Scientist: The target is a YbgC/FadM family acyl-CoA thioesterase from Acidobacteriaceae, with this sequence: MTDRDRVLEQGYAETRVRVRYAETDQMGVVYHANYLVWFEVGRVEMMRQLGLDYKDMERDEGALIAVVEATARYKAPARYDDELVIRTRLANVRASILRFKYEVLRVADETLLCEGETVHLVVGRDMRRRMLPERYIEQFGPLMLRMVKAEPS

The starting design is a 93-residue minibinder: SEGINRAARGAVATLAKYLNDPDGQAQVTRAVELLGRLLERDSGRLSRRVIRSINAALIRYVLENLDDPENEAARLALEVYERFEPLFEAARR

Where does it sit?

Colleague: Mostly along the target's helical stretch from Glu134 to Lys149, with further contacts at Met131, Leu132, Val93 to Ala95, and Arg4. The binder meets this mix of nonpolar and charged surface with its third and fourth helices. All structures and binding outcomes here are predictions, with no experimental measurements behind them.

Scientist: What does the first trial, p.Ser53Asp + p.Glu64Tyr + p.Arg92Phe, do?

Colleague: Computed binding goes down sharply. In helix 3, Asp53 loses serine's hydrogen bond to the target's Glu134, plausibly because two acids repel. Tyr64 keeps the hydrogen bond to the target's Ala95 backbone and reaches Met131 and Leu132, but no longer lies against Arg94. Phe92, in helix 4, still touches the target's Glu138, while the binder's Arg52 loses its salt bridge there. No single edit can be blamed.

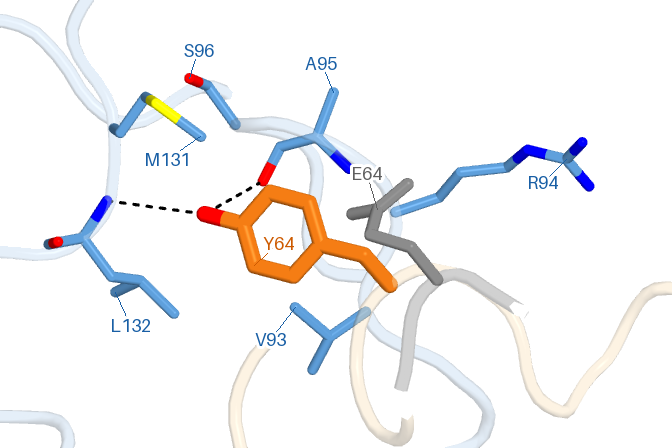
The p.Glu64Tyr edit near target Arg94, Ala95, Met131 and Leu132, with the old side chain gray, the new one orange and target residues blue. The close-ups each come from a single predicted structure, whose polar contacts are dashed; the discussion ignores those that don't recur across predictions.

Scientist: Back on the starting design, what about p.Ala56Gln + p.Glu64Lys + p.Glu89Arg?

Colleague: Predicted affinity falls steeply, and no reliable pose emerges. Originally Ala56 rests against the target's Glu134, Glu64 against its Arg94, and Glu89 forms a salt bridge with its Arg4. Both charge reversals would put positive groups beside target arginines, a possible cause, though Gln56 may contribute too.

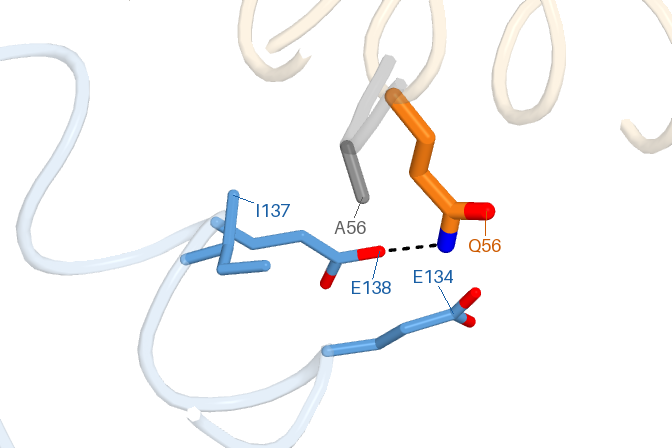
The p.Ala56Gln edit with target Glu134, Ile137 and Glu138.

Scientist: And p.Arg60Ala + p.Leu63Phe + p.Arg92Phe?

Colleague: The calculation strongly disfavors it and cannot place the binder with confidence. Arg60 normally lies across the target's Met131 and Ile137 and hydrogen-bonds to the Leu132 backbone, all beyond alanine's reach. Leu63 fits among target Val93, Met144 and Leu145, where a rigid ring might crowd. Phe92's share is unknown.

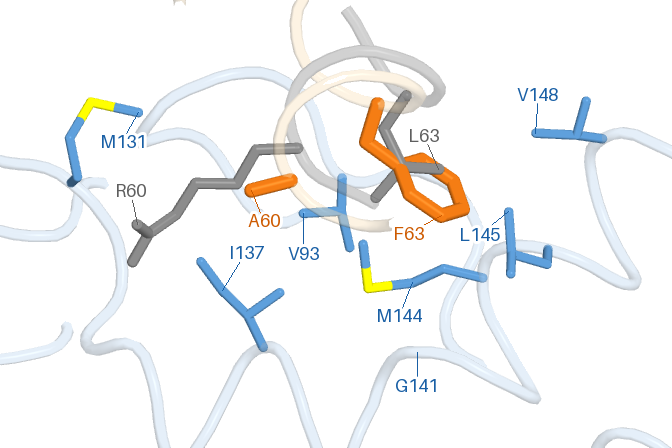
The p.Leu63Phe and p.Arg60Ala edits with target Val93, Met131, Ile137, Met144 and Leu145.

Scientist: What happens with p.Leu63Glu alone?

Colleague: It is expected to hurt badly, and again the placement is uncertain. This time the cause is a single edit. Glutamate would bring a charge into leucine's nonpolar surroundings, and taking a carboxylate out of water without a partner is costly.

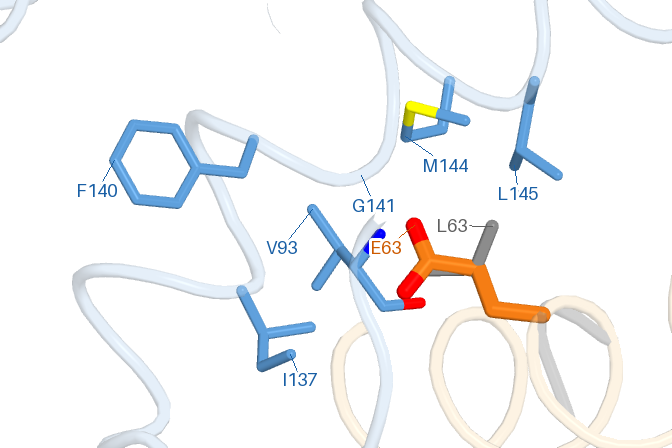
The p.Leu63Glu variant laid onto the earlier design's pose, with target Val93, Ile137, Met144 and Leu145.

Scientist: How does p.Ser53Lys + p.Glu82Gln + p.Arg92Asp fare?

Colleague: The modelled interaction gets weaker. Lys53 turns the hydrogen bond with the target's Glu134 into a salt bridge, but neutral Gln82, in helix 4, loses the bridge to its Lys149. Asp92 hydrogen-bonds to target Gln139, yet swaps a like-charge neighbor, Arg4, for another, Glu138. The binder's Glu89 also lets go of Arg4. The losses apparently outweigh the gains.

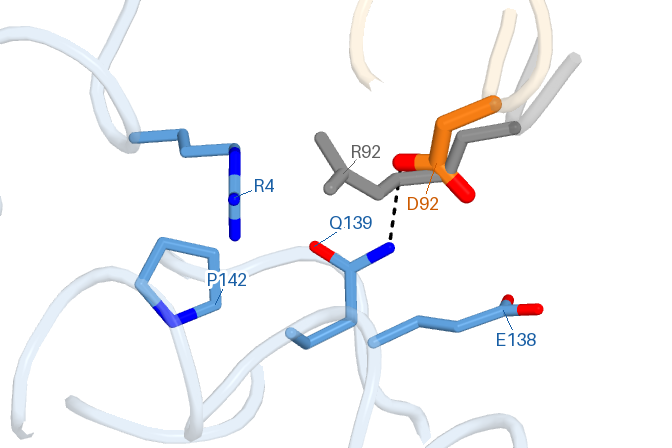
The p.Arg92Asp edit with target Arg4, Glu138 and Gln139.

Scientist: And p.Ile59Lys by itself?

Colleague: Computed binding drops a long way, with no dependable pose. Ile59, in helix 3, covers the target's Ile137, Gly141 and Leu145. Glycine leaves room for close helix packing, and that nonpolar surface probably suits a branched hydrocarbon far better than a charged amine.

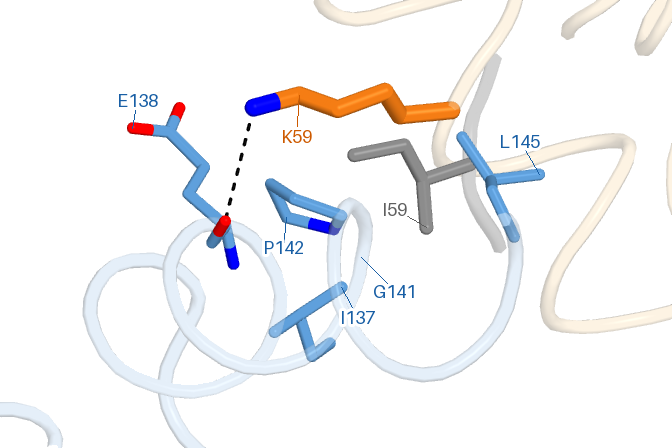
The p.Ile59Lys edit with target Ile137, Gly141 and Leu145.

Scientist: What comes of p.Asn55Asp + p.Arg60Phe + p.Asp67Asn?

Colleague: The set is heavily disfavored by the calculation, and its position on the target is unresolved. Beforehand, Asn55 only grazes the target's Glu138, and the loop residue Asp67 its Arg94. The edits add an acid near an acid and remove one near a base. Phe60 also cannot donate arginine's hydrogen bond to the target backbone. Any of these could matter.

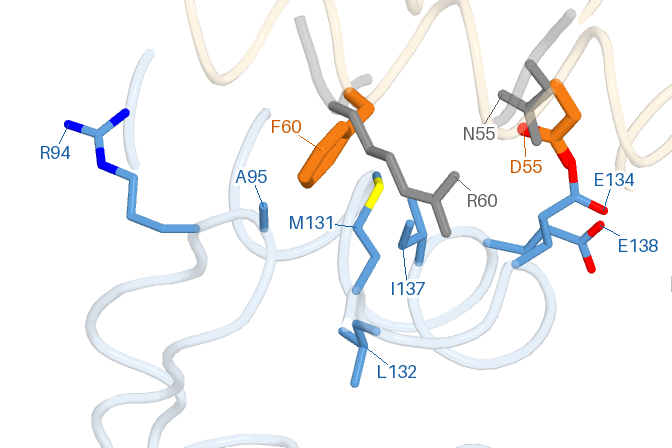
The p.Arg60Phe and p.Asn55Asp edits with target Met131, Leu132, Ile137 and Glu138.

Scientist: What does p.Arg92Ile do on its own?

Colleague: Predicted affinity rises, making this the running best. Isoleucine keeps the packing against the target's Glu138 without putting a positive charge near its Arg4, so relief of repulsion is a reasonable inference. Elsewhere, the binder's Glu85 gains a salt bridge with target Arg146, and Glu64 settles against Ala95. The earlier replacements at 92 all come with other edits, so they don't test this idea.

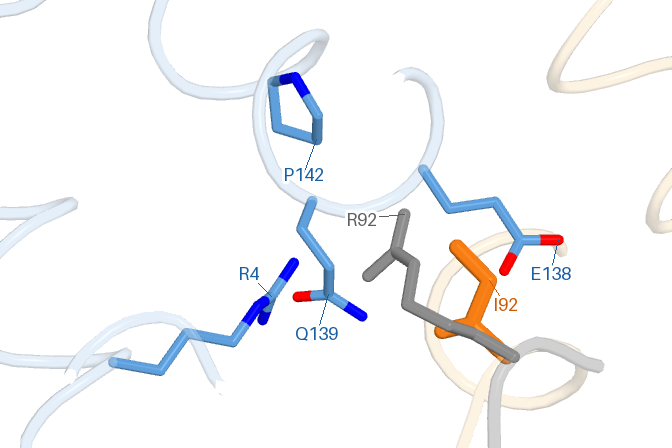
The p.Arg92Ile edit with target Arg4 and Glu138.

Scientist: Keeping Ile92, what about p.Ala56Met + p.Glu82Gln + p.Glu89Trp?

Colleague: The modelled interaction gets much weaker. Met56 extends from the target's Glu134 to Ile137 and Glu138, but the binder's Arg60 loses its hold on Met131 and Leu132, perhaps through crowding. Gln82 gives up the salt bridge to target Lys149, and Trp89 replaces the bridge to Arg4 with simple packing. Added bulk doesn't seem to repay those losses.

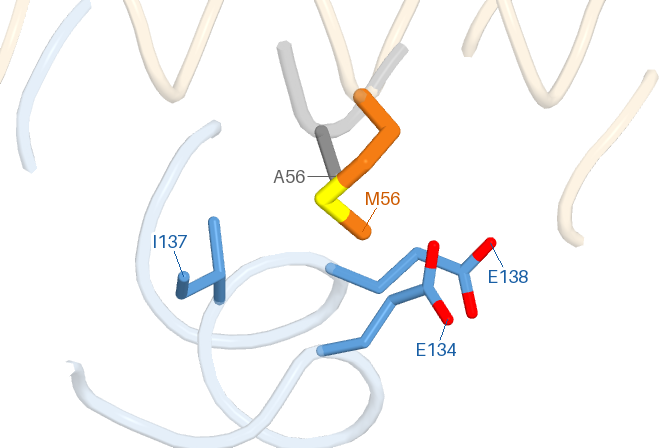
The p.Ala56Met edit with target Glu134, Ile137 and Glu138.

Scientist: And p.Leu66Ile?

Colleague: Computed binding is essentially unchanged, so Leu66 stays. Either isomer packs against the target's Val148 from this loop position. A few other contacts slip, including binder Leu63 with target Val93, without evident cost.

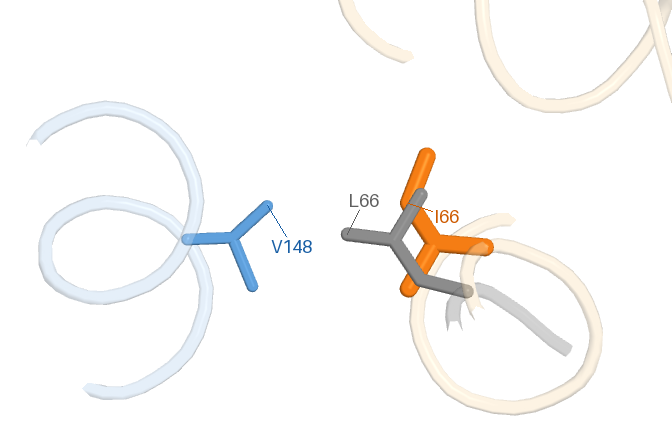
The p.Leu66Ile edit with target Val148.

Scientist: How about p.Leu15Ile + p.Val62Ile + p.Leu78Tyr?

Colleague: Together they are expected to help, and all three join Ile92 in the running best. Position 15, in helix 1, has no lasting target contact before or after. Ile62, in helix 3, keeps valine's contact with the target's Leu145, and its extra carbon may improve the fit. Tyr78, in helix 4, leaves Leu145 and only brushes Lys149, while the binder's Glu82 packs less against that lysine. The contacts don't clearly explain the gain, and no edit earns sole credit.

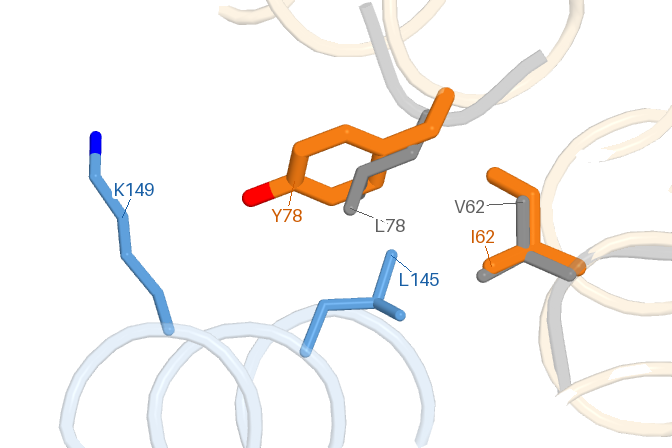
The p.Val62Ile and p.Leu78Tyr edits with target Leu145 and Lys149.

Scientist: From there, what does p.Arg49Ala + p.Glu64Ala + p.Glu82Val do?

Colleague: Predicted affinity falls by a wide margin. Position 49 makes no stable target contact either way. Ala64 loses both the packing on the target's Arg94 and the hydrogen bond to its Ala95 backbone, and Val82 loses the Lys149 salt bridge. Binder Leu63 also comes away from target Val93. Removing the two glutamates is the likeliest explanation.

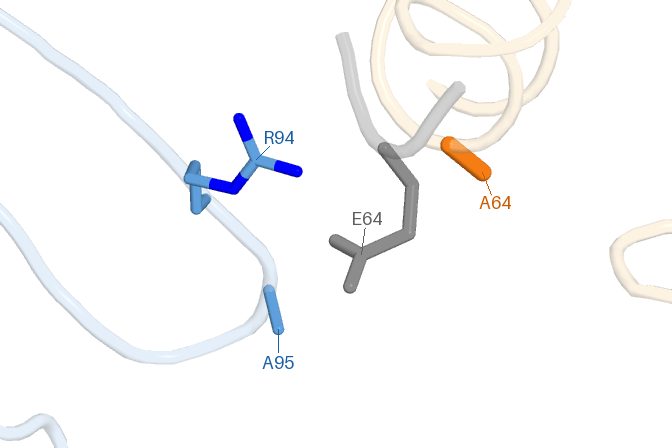
The p.Glu64Ala edit with target Arg94 and Ala95.

Scientist: And the single edit p.Arg52Gly?

Colleague: It is expected to hurt a great deal. Arg52, in helix 3, lies along the target's Glu138 and forms a salt bridge with it, despite the nearby positive Arg135. Glycine hardly reaches Glu138 and may also loosen the helix. A regained hydrogen bond from binder Ser53 to target Glu134 doesn't compensate.

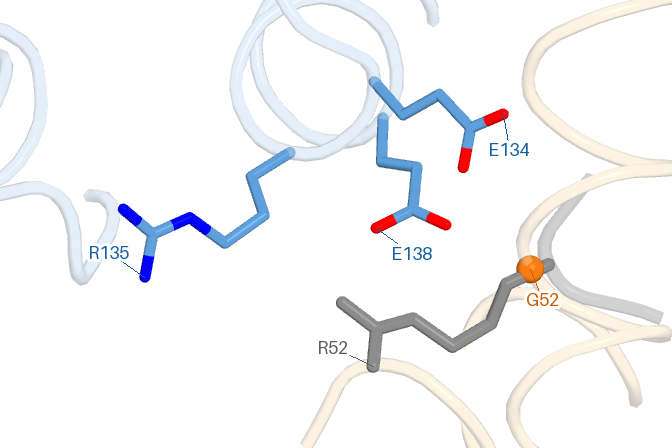
The p.Arg52Gly edit with target Glu134, Arg135 and Glu138.

Scientist: What about p.Arg52Glu + p.Asp67Glu + p.Ile92Leu?

Colleague: Computed binding goes far down. Glu67 preserves the salt bridge that Asp67 now makes with the target's Arg94, and Leu92 still packs on its Glu138. Glu52, however, faces Glu138 with like charge in place of a salt bridge. Given the glycine result, position 52 is the main suspect.

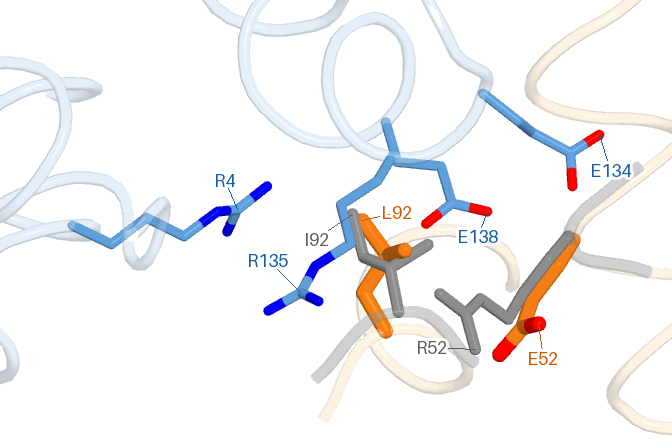
The p.Arg52Glu and p.Ile92Leu edits with target Arg4, Arg135 and Glu138.

Scientist: How does p.Asn55Thr + p.Ile62Val + p.Leu66Ile turn out?

Colleague: The calculation disfavors it. Thr55 loses a faint contact with the target's Glu138, while Val62 and Ile66 keep their target partners, Leu145 and Val148. Binder Ile59 and Ile92 even gain contacts, with target Pro142 and Gln139 respectively, so the contacts explain little. Since Ile66 alone is neutral on an earlier design, suspicion falls on 55 or 62.

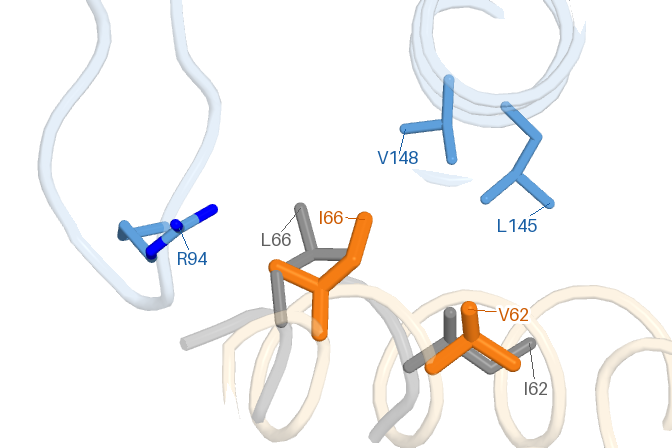
The p.Leu66Ile and p.Ile62Val edits with target Leu145 and Val148.

Scientist: And p.Leu19Val + p.Ser53Asn + p.Glu82Tyr?

Colleague: The modelled interaction weakens. Val19, in a loop, loses leucine's light touch on the target's Ala95 and Met131, and Asn53, like serine, only skims its Glu134. Tyr82 lies against target Lys149 but cannot form a salt bridge. That loss may outweigh the added packing of binder Ile59 on target Pro142 and Leu145.

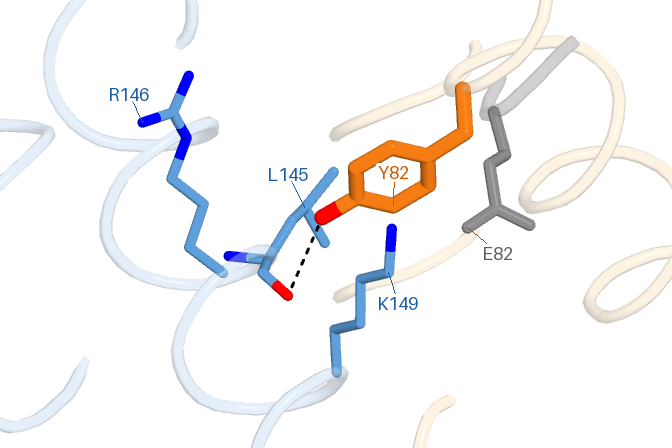
The p.Glu82Tyr edit with target Leu145, Arg146 and Lys149.

Scientist: Which design is best overall?

Colleague: The one carrying p.Leu15Ile + p.Val62Ile + p.Leu78Tyr + p.Arg92Ile. Its predicted affinity is far above the start's, and its interface is modelled with confidence. Its sequence is: SEGINRAARGAVATIAKYLNDPDGQAQVTRAVELLGRLLERDSGRLSRRVIRSINAALIRYILENLDDPENEAARLAYEVYERFEPLFEAAIR

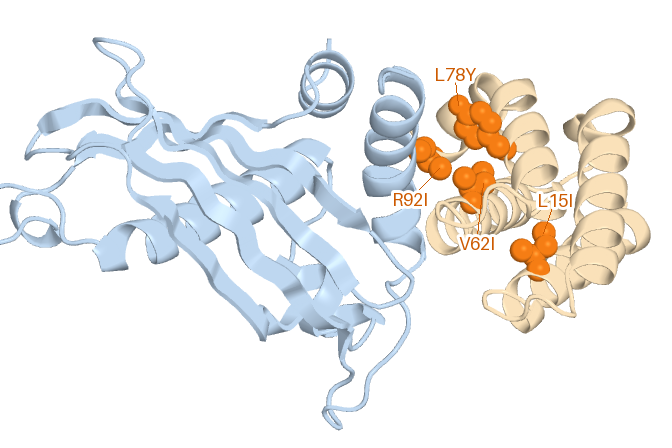
The whole final complex, with the target pale blue, the binder pale orange and side chains that differ from the start as orange spheres.

Scientist: So what does this target want from a binder?

Colleague: The predictions favor a nonpolar center: binder Ile59 on target Ile137 and Gly141, Leu63 on Val93, Ile62 and Tyr81 on Leu145, and leucine or isoleucine at 66 on Val148. They favor isoleucine over arginine at 92, near the target's Arg4. Ile62 is supported only in combination, alongside Ile15 and Tyr78.

Around that center they favor matched polar groups, most clearly binder Arg52 against target Glu138. The best design also keeps Arg60 and Glu64 hydrogen-bonded to the target backbone, a small Ala56, and Asp67, Glu82 and Glu89 paired with target Arg94, Lys149 and Arg4 respectively, although those positions are only varied in combinations. The calculations argue against putting charge at 59 or 63, removing Arg52 and, less certainly, trading salt bridges for bulk or setting like charges face to face.